# Reading a Minibinder Interface on a Stachybotrys Ecp2 Protein

The surface this binder covers is a stretch of beta strands bordered by loops, carrying aromatic, aliphatic and charged side chains. It belongs to an Ecp2 effector domain-containing protein from Stachybotrys. All structures and binding effects here are computed, not measured.

Target sequence: MRVSGLLAIVPLIAGVQSQGVGVGVKFEVSTNLEDCNAARPFVGWAGWYDDVDECNQLLDPVPNPRYGNAARATLVNPGWAVELFSELNCWGDSIYLDTPYACEATASGAVLHSWRLVRT

Starting minibinder, 68 residues: MEIVIKLKKYDAEKIEKIQELFKDDEDALVVIIYKNKKGKKHVMFFSANPEHFDELDEEILKFVKSQL

Here is the predicted structure of the unmutated complex.
């Protein structure tokens, strides 16, 4: 039998009952507002309830990160939002995502460097 | 097809190599579970075809959370 490709994650989906997630917001980052409005993000994150108010650096996971100044949420549970910031450690110009599929970009065009999940 | 990769330690170069490996694979949604520099577990996702981002639904997110 030939190997059928990428199967690493399939076994846990079958037969598993999942009842809710604890994610407040799932969001995507785009190079600019034009790309965001055209649904051309390059990366995304999920914010879990347990991590509310904790600042996360967008650029920590990669040494040569791709930069963007725009974002949109694609999942927003009631009572939750995400702030994204132009500087590390949740400082600087910011955008606020509380409405699914509504793109925001920094007013200055500054690229986004950090984010946090918040309660509204 | 969702591909979940869990890194036991912070390794920014490995994350970059994973992104490069899948940069042209329009069939894949890659979900990386990693630790940041402070040791806090995080999840990022990417795809060469961002239409796949919606395939990361609540059931898959719950599974991903259980691996944190």
């Amino acid at each position: 039998m030939r190997v059928s490709g990428l199967l690493a994650i399939v076994p846990l989906i079958a037969g598993v009952q999942s009842q809710g997630v604890g994610v407040g917001v799932k969001f995507e980052v785009s190079t600019n507002l034009e790309d965001c409005n055209a649904a051309r993000p390059f990366v995304g994150w999920a914010g879990w309830y347990d991590d509310v108010d904790e600042c996360n650096q967008l650029l920590d996971p990669v040494p040569n990160p791709r930069y963007g100044n725009a974002a949109r949420a694609t999942l927003v549970n009631p009572g939750w939002a995400v702030e994204l910031f132009s500087e590390l450690n949740c400082w600087g110009d910011s955008i606020y995502l509380d409405t699914p599929y509504a793109c925001e970009a920094t007013a200055s065009g500054a690229v986004l460097h950090s984010w946090r999940l918040v309660r509204t | 097809m969702e591909i979940v990769i869990k890194l036991k330690k912070y390794d920014a170069e490995k994350i970059e190599k994973i992104q490069e490996l899948f940069k042209d694979d329009e069939d894949a949604l890659v979900v990386i579970i990693y630790k940041n520099k402070k040791g806090k577990k995080h999840v990022m996702f990417f795809s060469a075809n961002p239409e796949h981002f919606d395939e990361l639904d609540e059931e898959i997110l719950k599974f991903v959370k259980s691996q944190l």

Each mutant is made from, and compared with, the working design, the best so far. Substituted residues belong to the binder, and the residues they contact belong to the target.

## Mutant 1

Problem: Which way does predicted affinity move with arginine in place of Lys40?

Solution: It stays about level, so lysine remains. On the binder's third strand, Lys40 forms salt bridges with Asp51 and Glu54. Arginine keeps the first and trades the second for a hydrogen bond to the Asp50 backbone, apparently an even exchange.

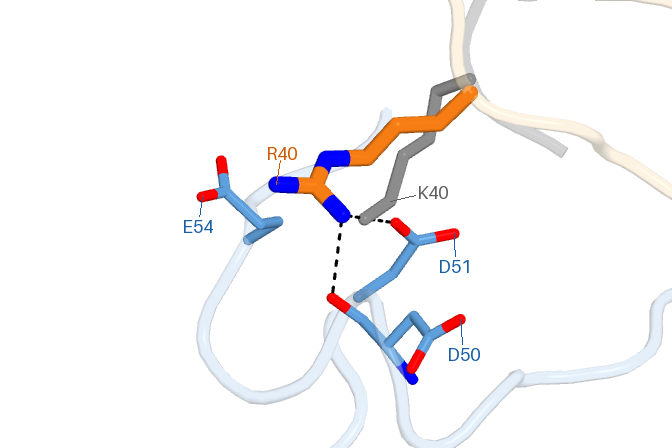
Arginine in place of Lys40 near Asp50, Asp51 and Glu54, with the old side chain gray, the new orange and target residues blue. Dashes in these pictures mark polar contacts in a single prediction; only those that persist from model to model count as bonds in the text.

## Mutant 2

Problem: Is isoleucine in place of Phe45 expected to enhance or reduce affinity?

Solution: To reduce it greatly, so phenylalanine stays. This third-strand residue lies against Lys26, Gly44 and Trp45 and pairs its backbone with Gly44. The mutant cannot be placed reliably on the target, suggesting that a branched side chain poorly replaces the flat ring.

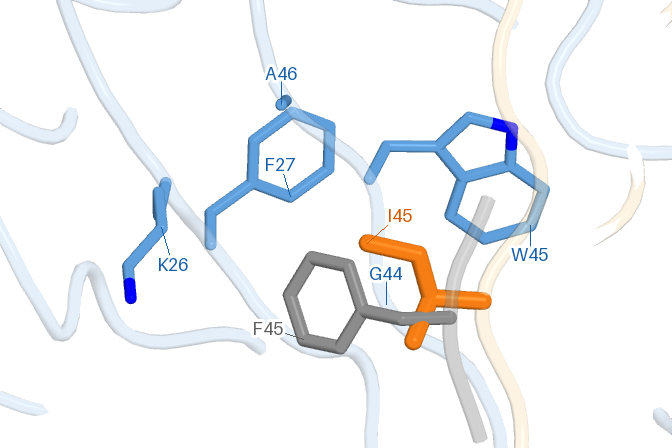
Isoleucine in place of Phe45, beside target Lys26, Gly44 and Trp45.

## Mutant 3

Problem: Should we worry about phenylalanine in place of Leu61 with asparagine in place of Lys62?

Solution: Yes, predicted binding is far worse, and both are discarded. In the third helix, Leu61 rests on Val23 and Lys62 on Val21. No trustworthy pose emerges for the mutant. The ring may crowd the site, but either substitution could be responsible.

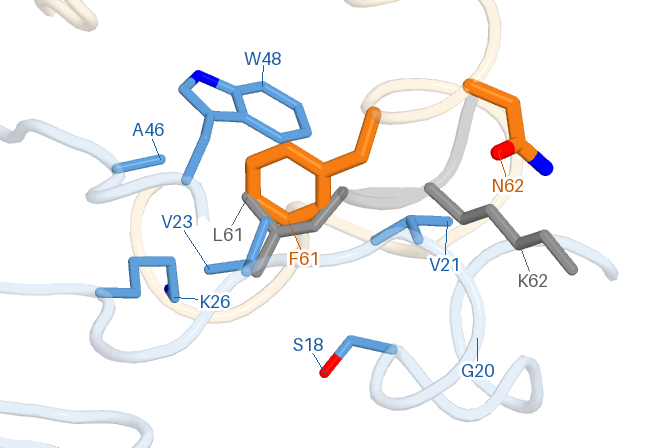
Phenylalanine in place of Leu61 and asparagine in place of Lys62, near target Val21, Val23 and Trp48.

## Mutant 4

Problem: In what direction, if any, would isoleucine in place of Lys62 move binding?

Solution: Predicted binding holds steady, and lysine stays. Both side chains lean on Val21, suggesting that this contact uses lysine's carbon chain rather than its charge.

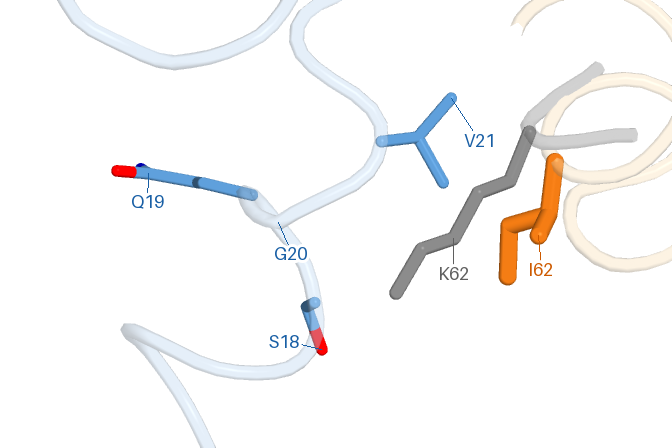
Isoleucine in place of Lys62, beside target Gly20 and Val21.

## Mutant 5

Problem: Is predicted binding enhanced by leucine in place of Glu13?

Solution: Yes, and leucine joins the working design. Either residue only grazes Pro63 from the first helix. Binder Glu58 picks up packing against Leu75 some way off, but the local contacts do not explain the gain.

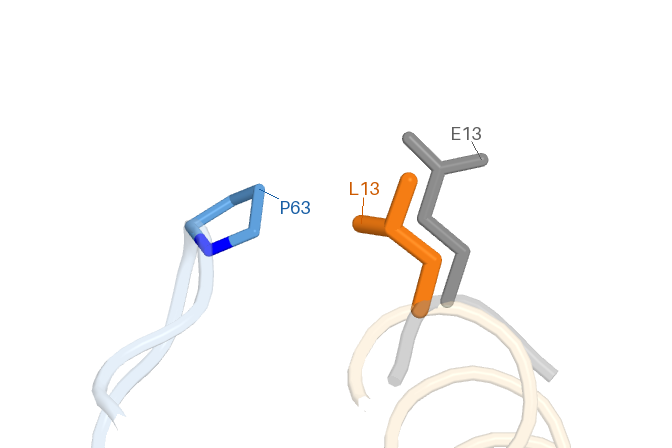
Leucine in place of Glu13, near target Pro63.

## Mutant 6

Problem: Which way does predicted affinity move with asparagine in place of Phe45?

Solution: Sharply downward, so phenylalanine stays. As with isoleucine, the complex has no dependable arrangement. A small polar amide probably cannot cover Lys26, Gly44 and Trp45 as the ring does.

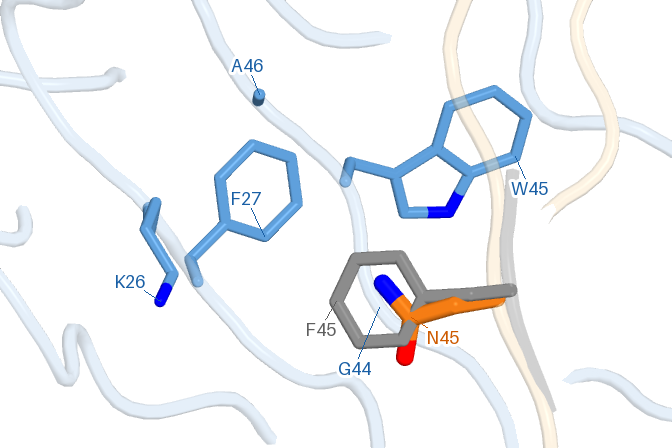
Asparagine in place of Phe45, beside target Lys26, Gly44 and Trp45.

## Mutant 7

Problem: Is aspartate in place of Gln19 expected to enhance or reduce affinity?

Solution: To reduce it greatly, so glutamine stays. Gln19, in the first helix, only brushes Arg66, and that contact hardly explains why the mutant lacks a credible pose. Aspartate is a poor helix former and may disturb the binder itself.

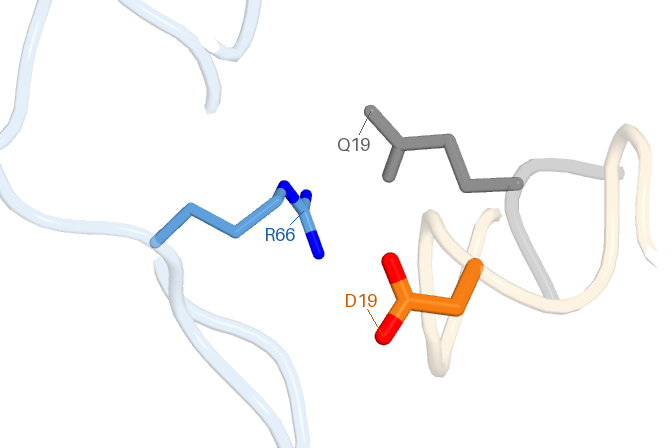
Aspartate in place of Gln19, near target Arg66, with the designs superimposed.

## Mutant 8

Problem: Should we worry about tyrosine in place of Lys65?

Solution: No, predicted binding improves greatly, and tyrosine is adopted. From the third helix, lysine lies on Trp48 and hydrogen-bonds to the Val21 backbone. Tyrosine gives up that bond but packs against both residues, so a broad, flat group seems to suit this hydrophobic patch. Binder Lys38 also gains a salt bridge with Glu54.

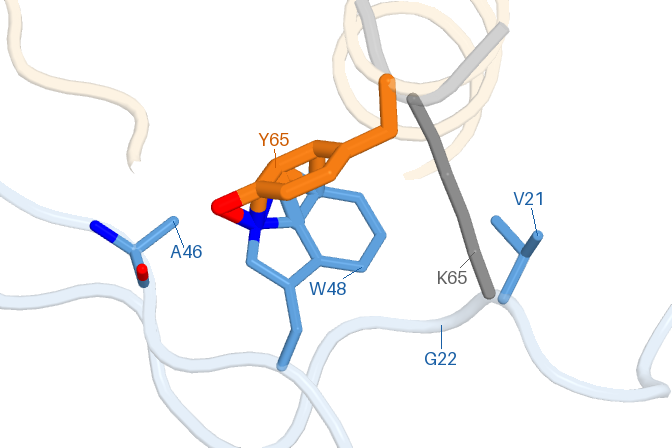
Tyrosine in place of Lys65, beside target Val21 and Trp48.

## Mutant 9

Problem: In what direction, if any, would tyrosine in place of Phe45 move binding?

Solution: Upward, by prediction, and tyrosine is carried forward. It preserves the ring's packing and the backbone pairing with Gly44, and adds a hydrogen bond to the Phe27 backbone. Unlike isoleucine or asparagine, it offers a polar group without sacrificing the ring, which plausibly explains the gain.

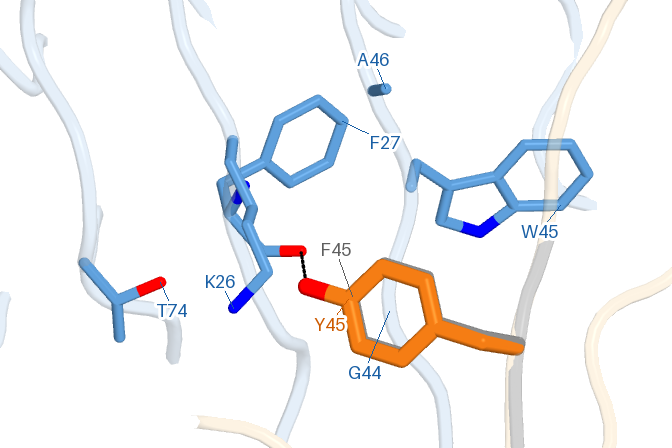
Tyrosine in place of Phe45, beside target Lys26, Phe27, Gly44 and Trp45.

## Mutant 10

Problem: Is predicted binding enhanced by glycine in place of Ala12 with arginine in place of Lys40?

Solution: No, it is greatly diminished, and neither is kept. Position 12, in the first helix, loses its contact with Val62. Arginine lacks the salt bridges that lysine now makes with Asp50 and Glu54. The binder shifts, and its Tyr10 and Tyr45 lose hydrogen bonds to the target's backbone. Arginine alone was neutral in an earlier background, but that does not isolate glycine as the cause here.

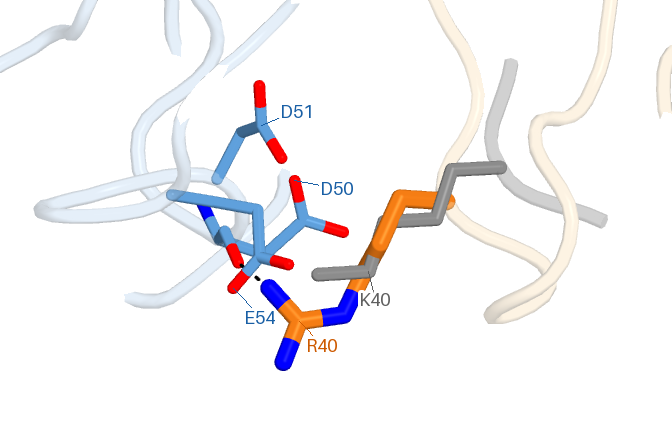
Arginine in place of Lys40, near target Asp50, Asp51 and Glu54.

## Mutant 11

Problem: Which way does predicted affinity move with glycine in place of Met1?

Solution: Nowhere much, so methionine stays. Neither residue makes lasting contact with the target from the start of the first strand.

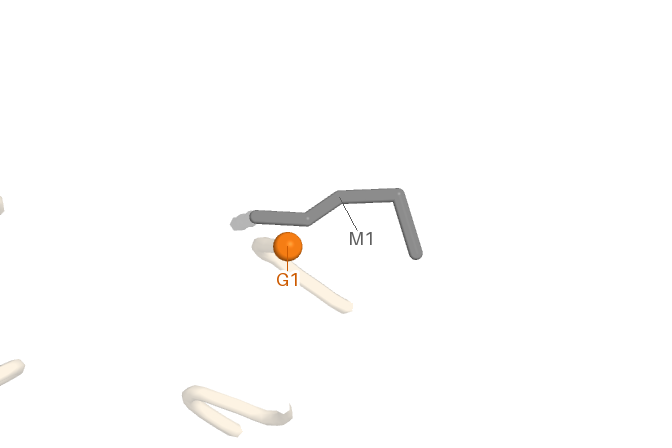
Glycine in place of Met1, with no target residue close enough to draw.

## Mutant 12

Problem: Is alanine in place of Lys40 expected to enhance or reduce affinity?

Solution: To reduce it, so lysine stays. Alanine touches Asp51 but gives up the salt bridges with Asp50 and Glu54 and the hydrogen bond to the Asp50 backbone. This acidic patch appears to prefer a long, positive side chain.

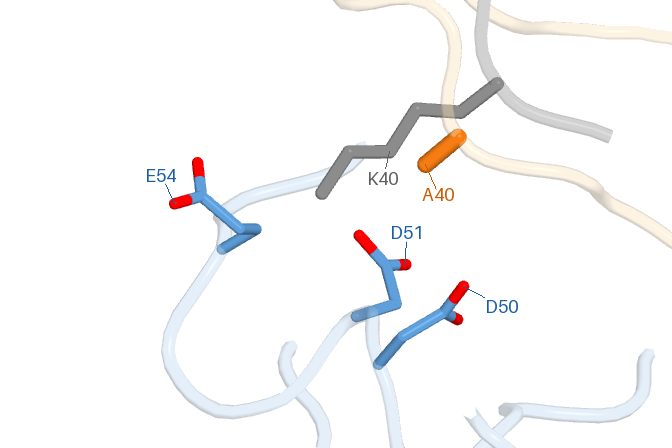
Alanine in place of Lys40, near target Asp50, Asp51 and Glu54.

## Mutant 13

Problem: Should we worry about glutamate in place of Leu13, arginine in place of Lys40 and glutamine in place of His42?

Solution: No, predicted binding improves, and all three enter the working design. Position 13 regains its original residue, with no lasting target contact. Arg40 forms salt bridges with Asp51 and Glu54, whereas lysine paired with Asp50 and Glu54. Nearby on the third strand, Gln42 keeps histidine's hydrogen bond to Asn56 without its packing. No single substitution can take the credit.

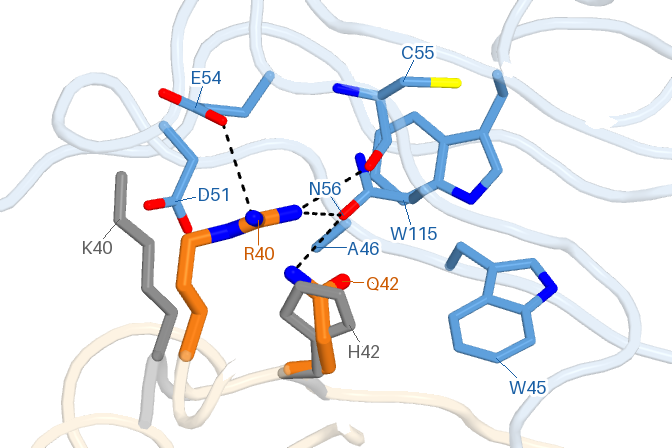
Arginine in place of Lys40 and glutamine in place of His42, near target Asp51, Glu54 and Asn56.

## Mutant 14

Problem: In what direction, if any, would isoleucine in place of Val31, glutamate in place of Lys62 and arginine in place of Tyr65 move binding?

Solution: Predicted binding stays put, and none is adopted. Position 31, on the second strand, makes no lasting contact, and position 62 only skims the target. Arg65 loses Val21 but still rests on Trp48 and adds salt bridges with Asp50 and Asp51, while binder Arg40 loses its bridge to Asp51. Arginine's flat, charged tip may stand in for the ring, though the three effects cannot be separated.

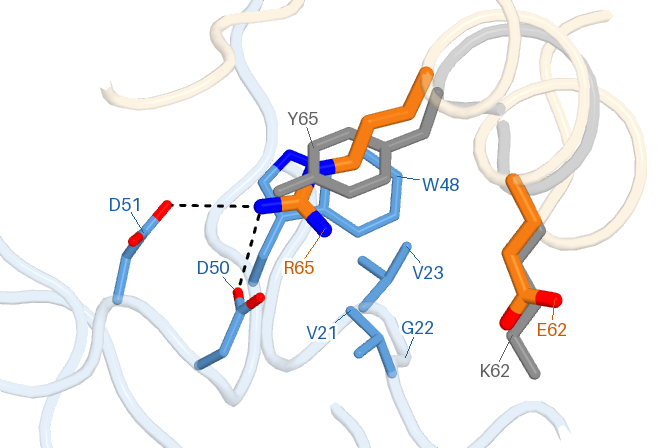
Arginine in place of Tyr65 and glutamate in place of Lys62, near target Val21, Trp48, Asp50 and Asp51.

## Mutant 15

Problem: Is predicted binding enhanced by isoleucine in place of Lys62 in this background?

Solution: No, it is essentially unaltered, and lysine remains. Both residues make only glancing contact around Val21 and Trp48, so extra hydrophobicity seems to have little to act on.

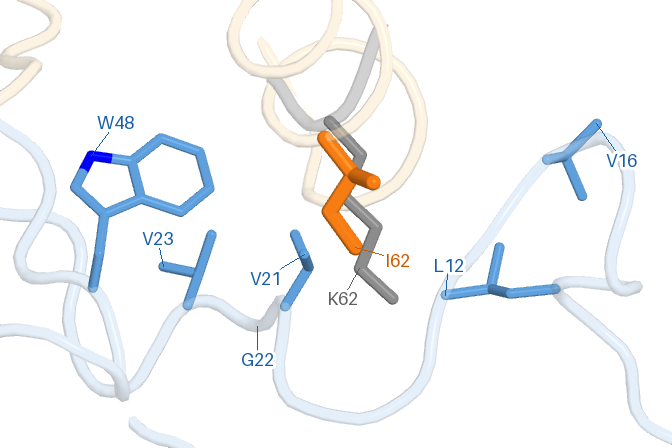
Isoleucine in place of Lys62, near target Val16, Val21, Val23 and Trp48.

## Mutant 16

Problem: Which way does predicted affinity move with lysine in place of Phe53?

Solution: Downward, so phenylalanine stays. From the second helix, its ring covers Glu28, Pro41 and Val43. Lysine keeps the backbone hydrogen bond to Lys26 and gains a salt bridge with Glu28, but trades Pro41 and Val43 for Phe42 and approaches the like-charged Arg72. The binder also shifts. The new ion pair apparently cannot repay the lost ring packing.

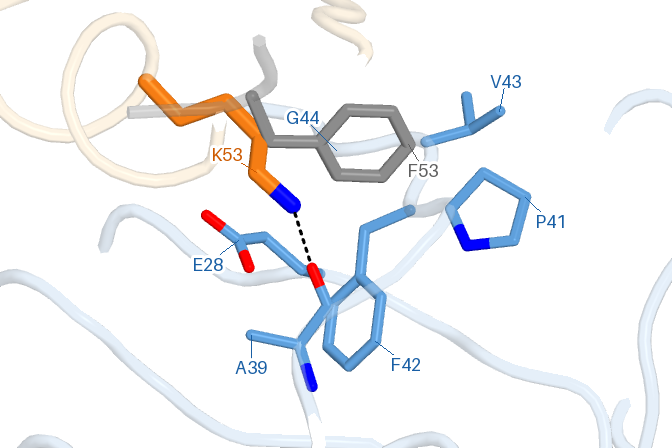
Lysine in place of Phe53, beside target Glu28, Pro41, Phe42 and Val43.

## Mutant 17

Problem: Is leucine in place of Ala12 with tyrosine in place of Gln42 expected to enhance or reduce affinity?

Solution: To reduce it greatly, and both are discarded. Leu12 reaches Asp60 as well as Val62, and Tyr42 adds packing to the hydrogen bond with Asn56, although binder Tyr34 loses contact with Trp45. These contacts do not explain so large a drop, and either bulkier residue might fit badly.

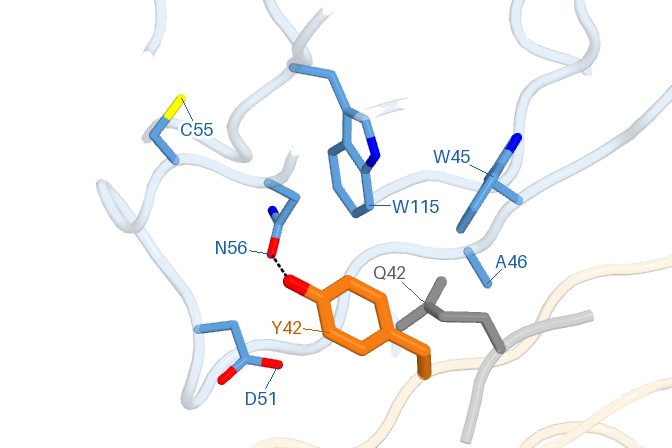
Tyrosine in place of Gln42, near target Trp45, Asn56 and Trp115.

## Mutant 18

Problem: Should we worry about methionine in place of Glu2 with glycine in place of Ala12?

Solution: No, predicted binding improves, and both are adopted. Position 2, on the first strand, has no lasting target contact. Glycine replaces alanine's packing on Val62 with a light touch along Pro61, Val62 and Pro63. Binder Glu16 gains packing on Asn64, and binder Asp54 no longer sits close to the like-charged Glu28. Glycine also appeared in the much poorer mutant 10, so its effect may depend on context, and neither substitution is tested alone.

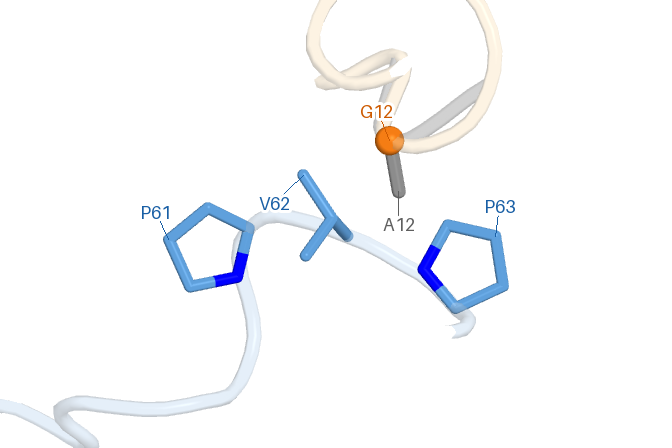
Glycine in place of Ala12, near target Pro61, Val62 and Pro63, with the designs superimposed.

## Mutant 19

Problem: In what direction, if any, would isoleucine in place of Tyr10 move binding?

Solution: Predicted binding barely moves, and tyrosine stays. From a binder loop, isoleucine still packs on Pro61 but loses the hydrogen bonds to the Asp60 and Pro61 backbone. Those bonds appear dispensable here.

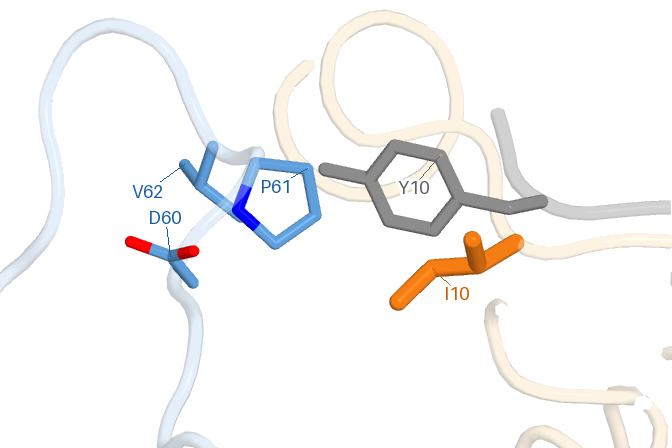
Isoleucine in place of Tyr10, beside target Asp60, Pro61 and Val62.

## What this target wants from a binder

The best design is mutant 18, with a confidently modelled interface and far better predicted binding than the start. It differs by carrying Met2, Gly12, Arg40, Gln42, Tyr45 and Tyr65.

Final sequence: MMIVIKLKKYDGEKIEKIQELFKDDEDALVVIIYKNKKGRKQVMYFSANPEHFDELDEEILKFVYSQL

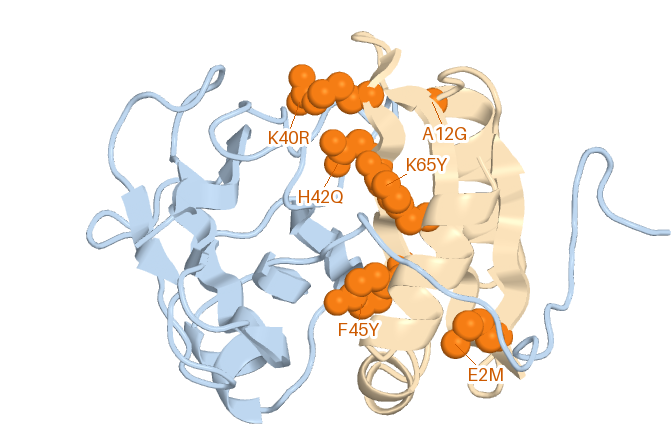
The final complex, target pale blue and binder pale orange, with side chains that differ from the start as orange spheres.

The predictions favor a binder strand paired with target Gly44 and Ala46, supported by aromatic side chains. Binder position 45 needs a ring, preferably tyrosine, over target Lys26, Gly44 and Trp45. Phenylalanine at 53 suits target Pro41 and Val43. Tyrosine at 65 suits target Val21 and Trp48, though arginine is tolerated there alongside other substitutions.

On the polar side, they favor lysine or arginine at 40, facing the target's acidic patch, and accept glutamine at 42 as a partner for target Asn56. Binder positions 1, 10 and 62 tolerate the single substitutions tried.

The predictions argue against isoleucine or asparagine at 45, lysine at 53, alanine at 40 and aspartate at 19. They also disfavor the pairs Phe61 with Asn62 and Leu12 with Tyr42, while Gly12 with Arg40 fares very differently in different backgrounds.